# Mutating a minibinder against ferric uptake regulation protein

The target is the ferric uptake regulation protein from Pseudomonadota.

Target sequence: MSNSITISKVKDLCKQRELNFTASRSTIMSVLIRLKSPKTAYEILEEVHKKDLSAKPATIYRALDFLCTNGFAHRIETDNTYLACDGQENPHVAQFLICLKCKQAIEFHSHQATTEISKRAKKEGFKITEEILEAKGFCQNCR

Starting binder sequence: SSEYLVRLFLESLENPEDARFAAEFFLGAFAKDPELRRKNGEAARKYLGRWERSGDARLRRNARKIRRILQ

Predicted structure:
């Protein structure tokens, strides 16, 4: 699908942004791209361990942090899970609809939702340091 | 084996800068596998007090979740 991020695209973006796309970062990104649903850091470690028994947890977690910080992956805060970005070249906060049955996550970017939260924070004199918009329910196939 | 990964991670916890990641690991592992939780919960529990008092909001949340799972 044209919306899926690929390793080739991530490599190109890292080159453009002068980011170091190390072997470990590439391995973790490949795992994320192959996942059928968002997975916890522990589950991702299990997948990596199938290929490399000596892989250190800290290396895996630093790779996840790199990928999330640079917009190639997203963390779903309510579930402590990770997934590959949907191919959009946007480091903005992603929003998610999460199916409680099949665990699929639908990524979306609502400018209106983001703007409304920001407007309310301004009115209250509130400094936003972290913005999370996640909703749980049932997808078309599970309802 | 999942037991090997848990042990390897416990041995790496001597680096205090890894606390955020350690909490996510324990939360994922203990939620998924009750036997790993039973065997390794006490080792993880000794970190929870410190983590629950951390300035890092995510670490505090995850530490509280881990304590609930271990009860």
């Amino acid at each position: 699908m044209s919306n899926s991020i690929t390793i080739s695209k991530v490599k190109d973006l890292c080159k453009q942004r002068e980011l170091n796309f190390t072997a470990s970062r590439s391995t973790i990104m490949s795992v994320l791209i192959r996942l059928k649903s968002p997975k916890t850091a522990y589950e991702i470690l299990e997948e990596v361990h199938k290929k490399d028994l000596s892989a250190k947890p800290a290396t895996i977690y630093r790779a996840l942090d790199f990928l999330c910080t640079n917009g190639f992956a997203h963390r779903i805060e309510t579930d402590n899970t990770y997934l590959a970005c949907d191919g959009q070249e946007n480091p903005h906060v992603a929003q998610f609809l999460i199916c409680l049955k099949c665990k699929q996550a639908i990524e979306f970017h609502s400018h209106q939702a983001t703007t409304e939260i920001s407007k309310r924070a301004k009115k209250e004199g509130f400094k936003i340091t972290e913005e999370i918009l996640e909703a749980k329910g049932f997808c078309q196939n599970c309802r | 084996s999942s037991e090997y990964l848990v042990r390897l991670f416990l041995e790496s916890l001597e680096n205090p800068e890894d606390a955020r990641f350690a909490a996510e690991f324990f939360l994922g592992a203990f939620a998924k596998d009750p036997e790993l939780r039973r065997k390794n919960g006490e080792a993880a529990r000794k970190y929870l007090g410190r983590w629950e008092r951390s300035g890092d909001a995510r670490l505090r949340r995850n530490a509280r979740k881990i304590r609930r799972i271990l009860q």

Every structure described here, and every gain, loss or tie in binding, was computed rather than measured.

## Binder helix 2 and its surroundings

The first trial made K32H/R58E in the starting design, which served as the reference, or best design so far. Binder K32 lay against target Y42 and formed a salt bridge with E46, while binder R58 bridged to target E77 beside the like-charged R75. In silico, the pair lowered affinity. H32 kept Y42 and E58 paired with R75, but both original salt bridges disappeared, probably outweighing the relief from repulsion.

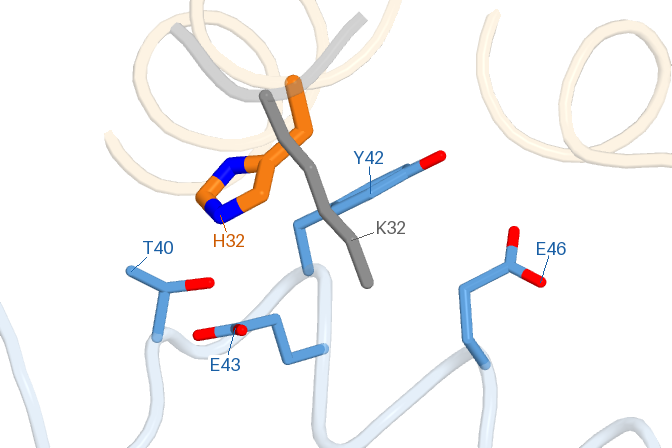
K32H near target T40, Y42, E43 and E46, with the old side chain gray, the new one orange and target residues blue. Dashes in these pictures mark polar contacts in a single prediction; the description keeps to bonds found in a majority of the models.

In L8V/E24A, binder L8 had rested on target P57, and binder E24 had a salt bridge to target R75 and a hydrogen bond to Y82. The predicted outcome was a steep decline in binding. The binder could no longer be placed reliably. Alanine can make neither polar contact, though the shorter valine may have contributed.

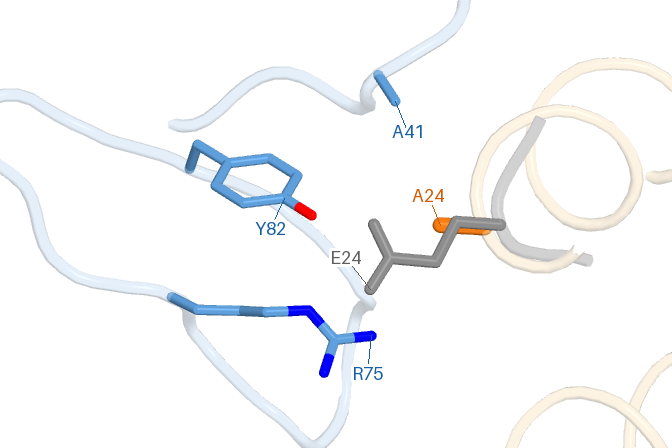
E24A with target A41, R75 and Y82.

E24Q/G28M removed the charge facing target R75 and enlarged a glycine that grazed target T40 and Y42. With these mutations introduced, predicted affinity fell sharply. No dependable binding mode emerged. Glutamine cannot form a salt bridge, and methionine may have crowded a close approach between the proteins.

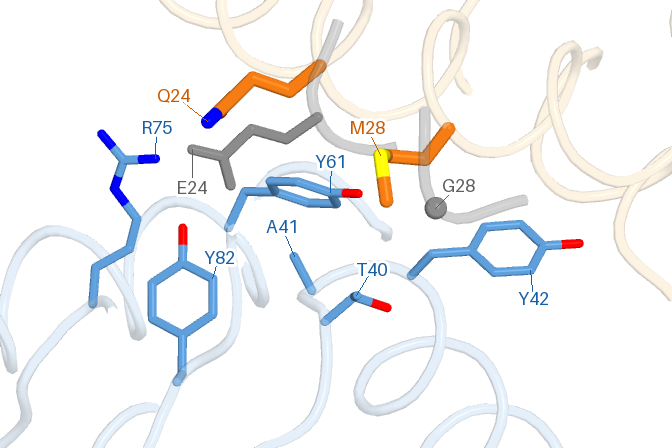
E24Q/G28M with target T40, Y42, R75 and Y82.

F25L/L36I changed a phenylalanine nestled against target Y42, L45 and Y61, and a leucine in helix 3 that brushed Y42. The calculations indicated higher affinity, and this design became the reference. L25 sat against target A41 and Y42, I36 still only brushed Y42, and binder F21 reached target P57. The smaller L25 may have let helix 2 settle more snugly, although neither mutation was tested alone.

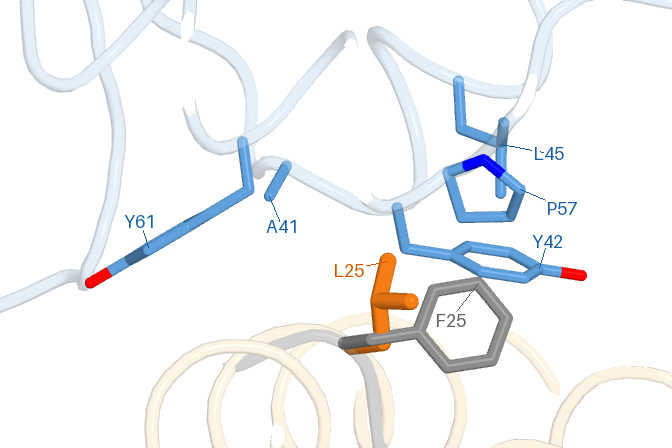
F25L among target A41, Y42, L45 and Y61.

G28A/A29G moved a methyl group along helix 2, where G28 skimmed target T40 and Y42, and A29 pressed against Y42. Predicted binding declined steeply. The binder shifted and G29 scarcely reached Y42. Binder R20 gained a salt bridge to target D65, but binder E24 lost its hydrogen bond to Y82, and L25 and L27 lost packing. The original glycine and alanine probably fitted this tight spot better.

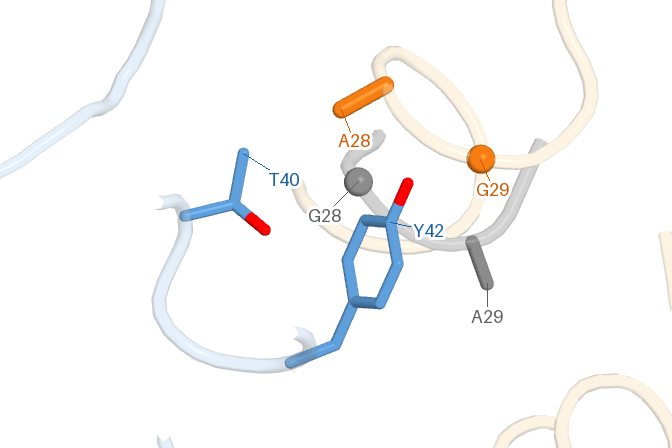
G28A/A29G beside target T40 and Y42.

In F21R/L27I, binder F21 had covered target P57, A58 and Y61, and binder L27 had leaned on target N80. Modelled affinity fell substantially. R21 kept Y61, adding a backbone hydrogen bond to it and a salt bridge to target D65, while I27 retained N80. The contacts do not readily explain so large a loss, though a charge may be costly beside this largely nonpolar patch.

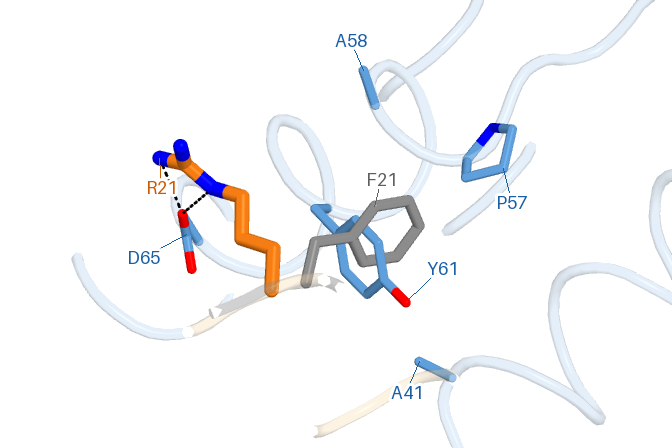
F21R with target P57, A58, Y61 and D65.

E24Y/R61G replaced the glutamate engaging target R75 and Y82, along with an arginine in helix 4 that bridged to target E77. In silico, affinity dropped sharply. The model found no convincing placement for the binder. Both salt bridges were necessarily forfeited, and glycine may also have weakened helix 4.

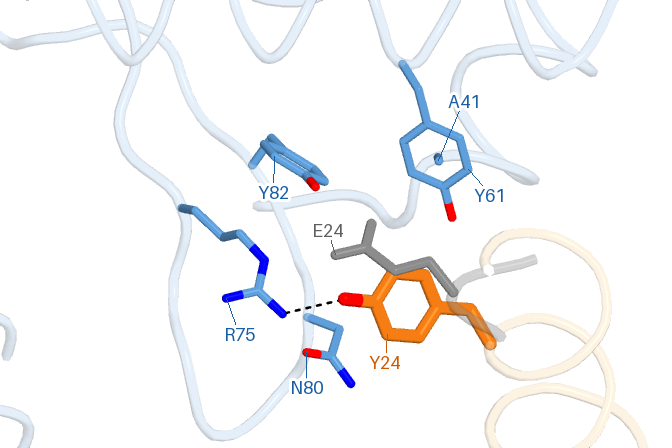
E24Y with target Y61, R75, N80 and Y82.

## Binder helix 4 and sites across the interface

A29L/K65E enlarged the alanine on target Y42 and reversed the charge of a lysine that hydrogen-bonded to target N80 and the E77 backbone. The predicted result was a large decline. L29 still met Y42 and binder K32 gained a salt bridge to target E43, but E65 made no lasting contact and binder L27 left N80. Glutamate cannot donate the lysine's hydrogen bonds, and leucine may have been too bulky.

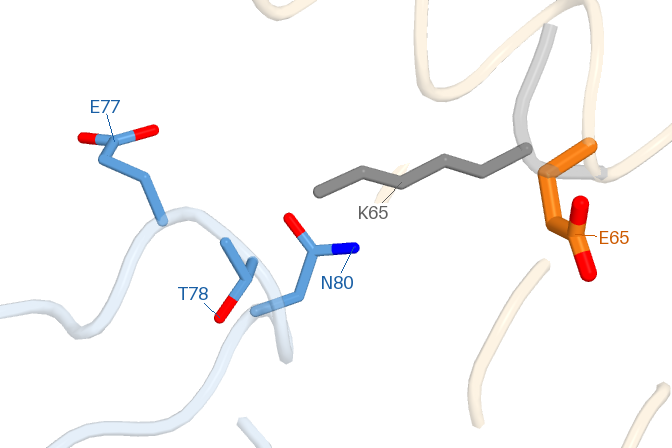
K65E near target E77, T78 and N80.

L5M/K65R changed a leucine in helix 1 that had no persistent target contact in the reference, and the lysine bonded to target E77 and N80. Predicted affinity rose, making this the new reference. M5 reached target H49 and P57, and R65 hydrogen-bonded to the target T78 backbone. Binder E24 replaced L27 against N80, and I36 closed onto Y42. Methionine's longer, flexible chain plausibly filled a gap, but the two contributions were not separated.

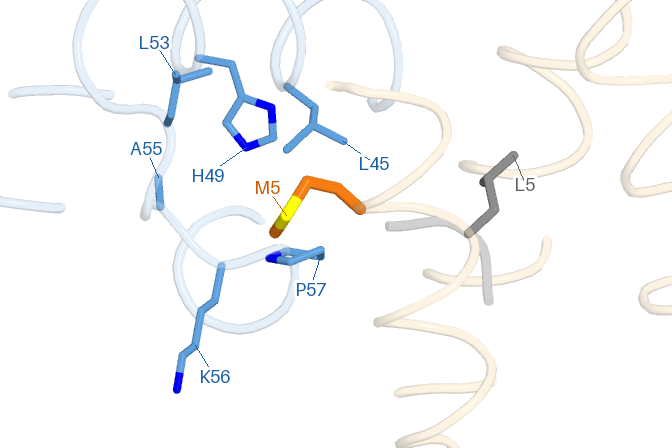
L5M with target L45, H49 and P57, the old binder superimposed on the new pose.

R58T/R65Q exchanged two arginines, the first touching target R75 and E77, the second bonded to the T78 backbone. The calculations pointed to weaker binding. T58 made only a hydrogen bond to E77, and Q65 merely grazed N80. Shorter, neutral side chains seemed less able to engage the region around the acidic E77.

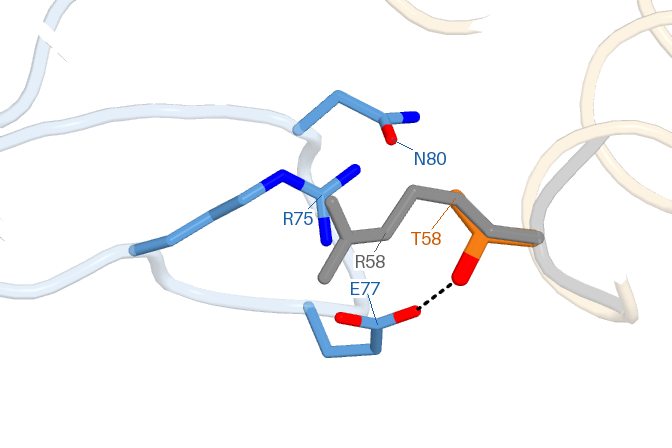
R58T with target R75, E77 and N80.

N62D altered an asparagine that hydrogen-bonded to target N80. The predicted effect on binding was a decline. Yet D62 kept that bond and added a salt bridge to target R75, while binder R65 gained a bond to the E77 backbone and binder E24 lost its packing with N80. The contacts leave the result largely unexplained. Perhaps D62 competed with E24 for R75.

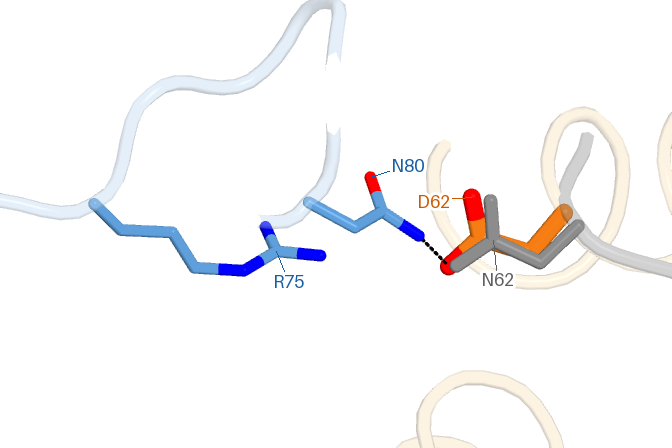
N62D beside target R75 and N80.

A29N/R58N put asparagine in place of both the alanine on target Y42 and the arginine spanning target R75 and E77. With both introduced, computed affinity fell steeply. The binder moved, N29 disengaged and N58 only skimmed R75 and N80. Binder M5 lost H49, and K32 lost Y42 and E46. A larger, polar residue at 29 may have dislodged helix 2, compounding the loss of the E77 salt bridge.

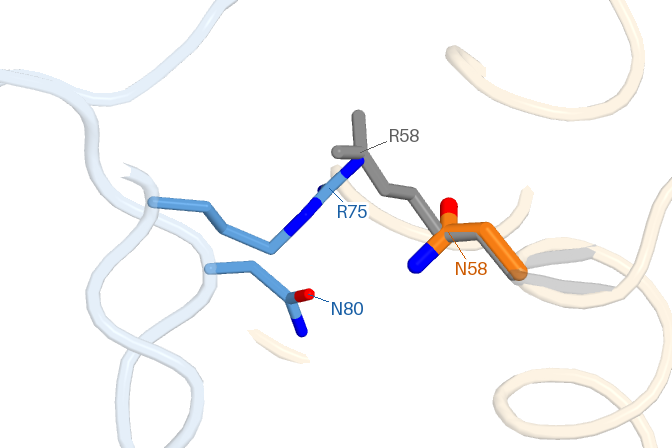
R58N with target R75 and N80, the old binder overlaid on the new pose.

F9W/R58N enlarged the phenylalanine resting on target P57 and again replaced the arginine bridging to target E77. In silico, affinity decreased. W9 held no consistent contact, N58 hardly met R75, and binder M5 and R65 lost H49 and T78, respectively. Either tryptophan's bulk or the missing salt bridge could have been responsible.

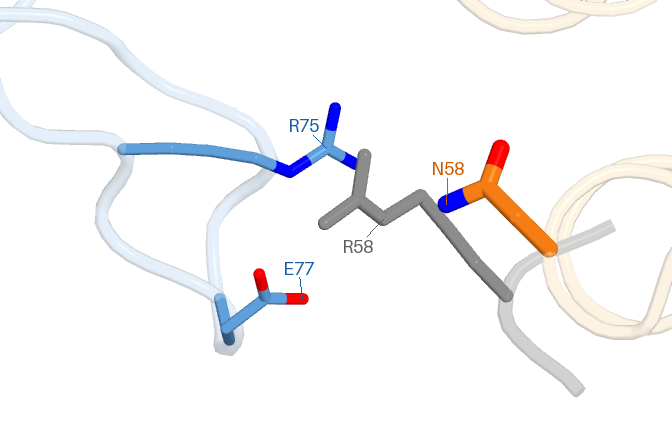
R58N near target R75 and E77.

## The target surface from Y42 to Y82

D33H changed a binder loop residue that made no sustained contact with the target. Predicted binding declined. H33 lay on target Y42 and hydrogen-bonded to E46, and binder D18 gained a salt bridge to target R62, but binder K32 lost its hold on Y42. Histidine may simply have displaced a better-placed neighbor.

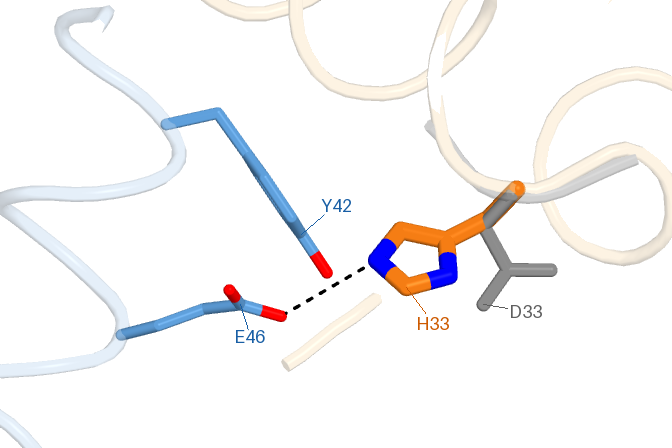
D33H with target Y42 and E46.

E24F replaced only the glutamate that engaged target R75, N80 and Y82. Modelled affinity fell sharply. The complex had no trustworthy arrangement, as with alanine, glutamine and tyrosine at this position. This single mutation showed that replacing E24 could suffice, and the lost carboxylate was the likeliest cause common to all these variants.

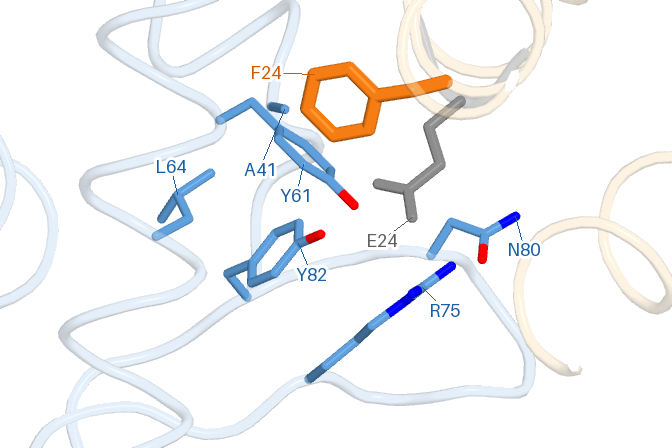
E24F with target Y61, R75, N80 and Y82.

F21M/R65K changed the ring lying on target A41, P57 and Y61, and returned the arginine bonded to the T78 backbone to lysine. Predicted affinity was essentially unchanged, so the reference stayed. M21 covered target P57, A58 and Y61, while K65 bonded to E77 and N80, including a salt bridge to E77. Both appeared to be workable substitutes, though opposing effects could have cancelled.

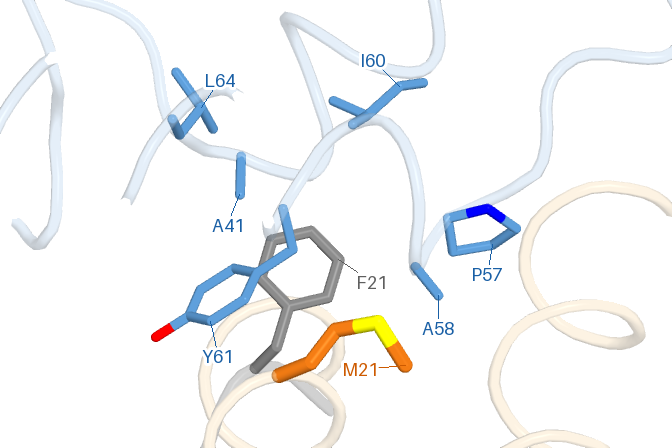
F21M among target A41, P57, A58 and Y61.

F9L shrank the helix 1 side chain that rested on target P57. The predicted outcome was an improvement, and the design became the reference. L9 itself only brushed target Y42, but binder L8 gained packing with target L45, F21 with I60, and R61 with E77. Removing bulk probably let the surrounding residues sit closer.

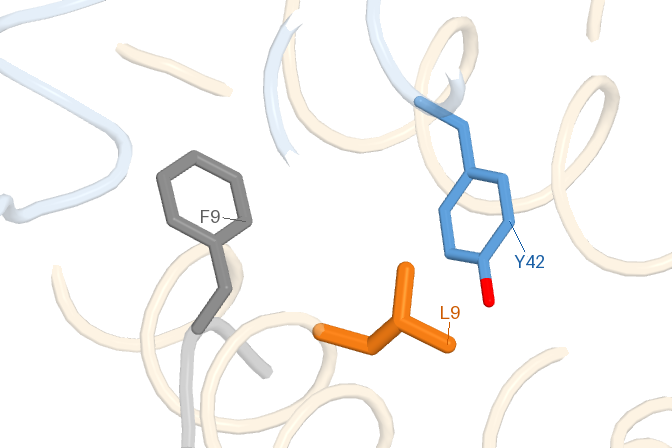
F9L near target Y42, the old binder laid onto the new pose.

In Y4S/F21Q, binder Y4 had leaned on target H49 and hydrogen-bonded to the L53 backbone, while F21 had touched target A41, P57, I60 and Y61. Computed affinity held about steady, and the reference was kept. S4 scarcely reached H49, and Q21 retained only Y61, adding a backbone hydrogen bond. New packing of binder E24 with target Y82 and K32 with E43 may have compensated, but the contacts do not fully explain the tie.

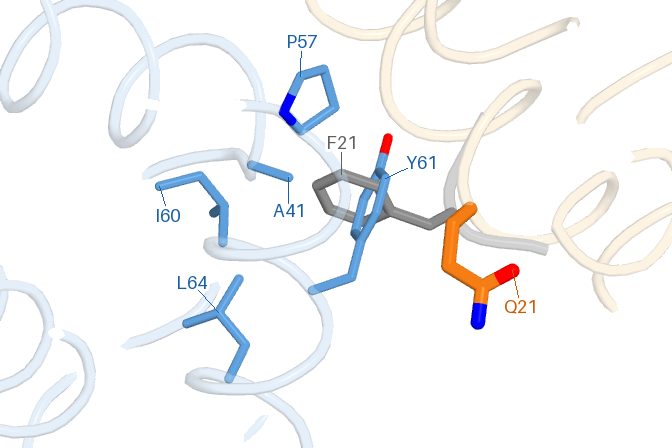
F21Q with target A41, P57, I60 and Y61.

## The resulting complex

The best design overall carried L5M/F9L/F25L/L36I/K65R. Its predicted binding was far better than that of the start, and its interface was modelled with confidence.

Final binder sequence: SSEYMVRLLLESLENPEDARFAAELFLGAFAKDPEIRRKNGEAARKYLGRWERSGDARLRRNARRIRRILQ

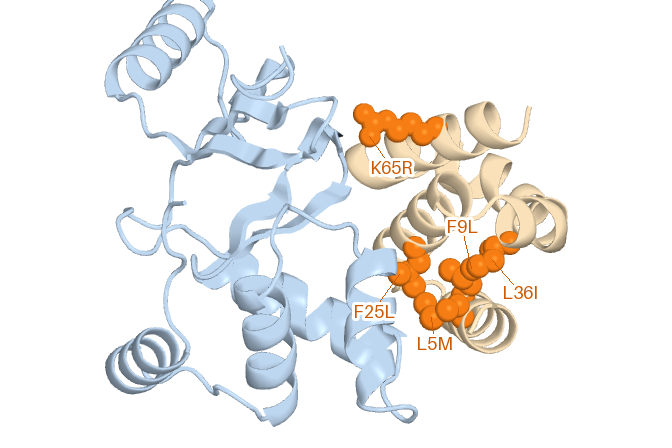
The whole final complex, with the target pale blue, the binder pale orange and side chains that differ from the start as orange spheres.

## What this target wants from a binder

The predictions favor, above all, glutamate at binder position 24, facing target R75 and Y82. Nearby, they favor long, positive side chains around target E77 and T78: R58, R61, and arginine or lysine at 65, with a neutral N62 bonding to target N80. The evidence at 58, 61 and 65 came only from paired mutations.

Across target A41, Y42, L45 and P57, they favor medium-sized nonpolar residues: M5, L8 and L25, with leucine rather than an aromatic ring at 9. In the final model, M5 lay against target Y42, L45 and E46. Small G28 and A29 appear to let helix 2 approach Y42, while K32 lies on that ring and pairs with target E46. Position 21, over target Y61, seems more permissive, since designs with methionine or glutamine matched phenylalanine in predicted binding, although the one with arginine did not.

The predictions argue against replacing E24, resizing 28 or 29, removing positive charge from helix 4, or adding acids there. They also caution against trusting a new contact for its own sake: D62 and H33 each added interactions yet lowered predicted affinity, whereas L9 touched less and raised it.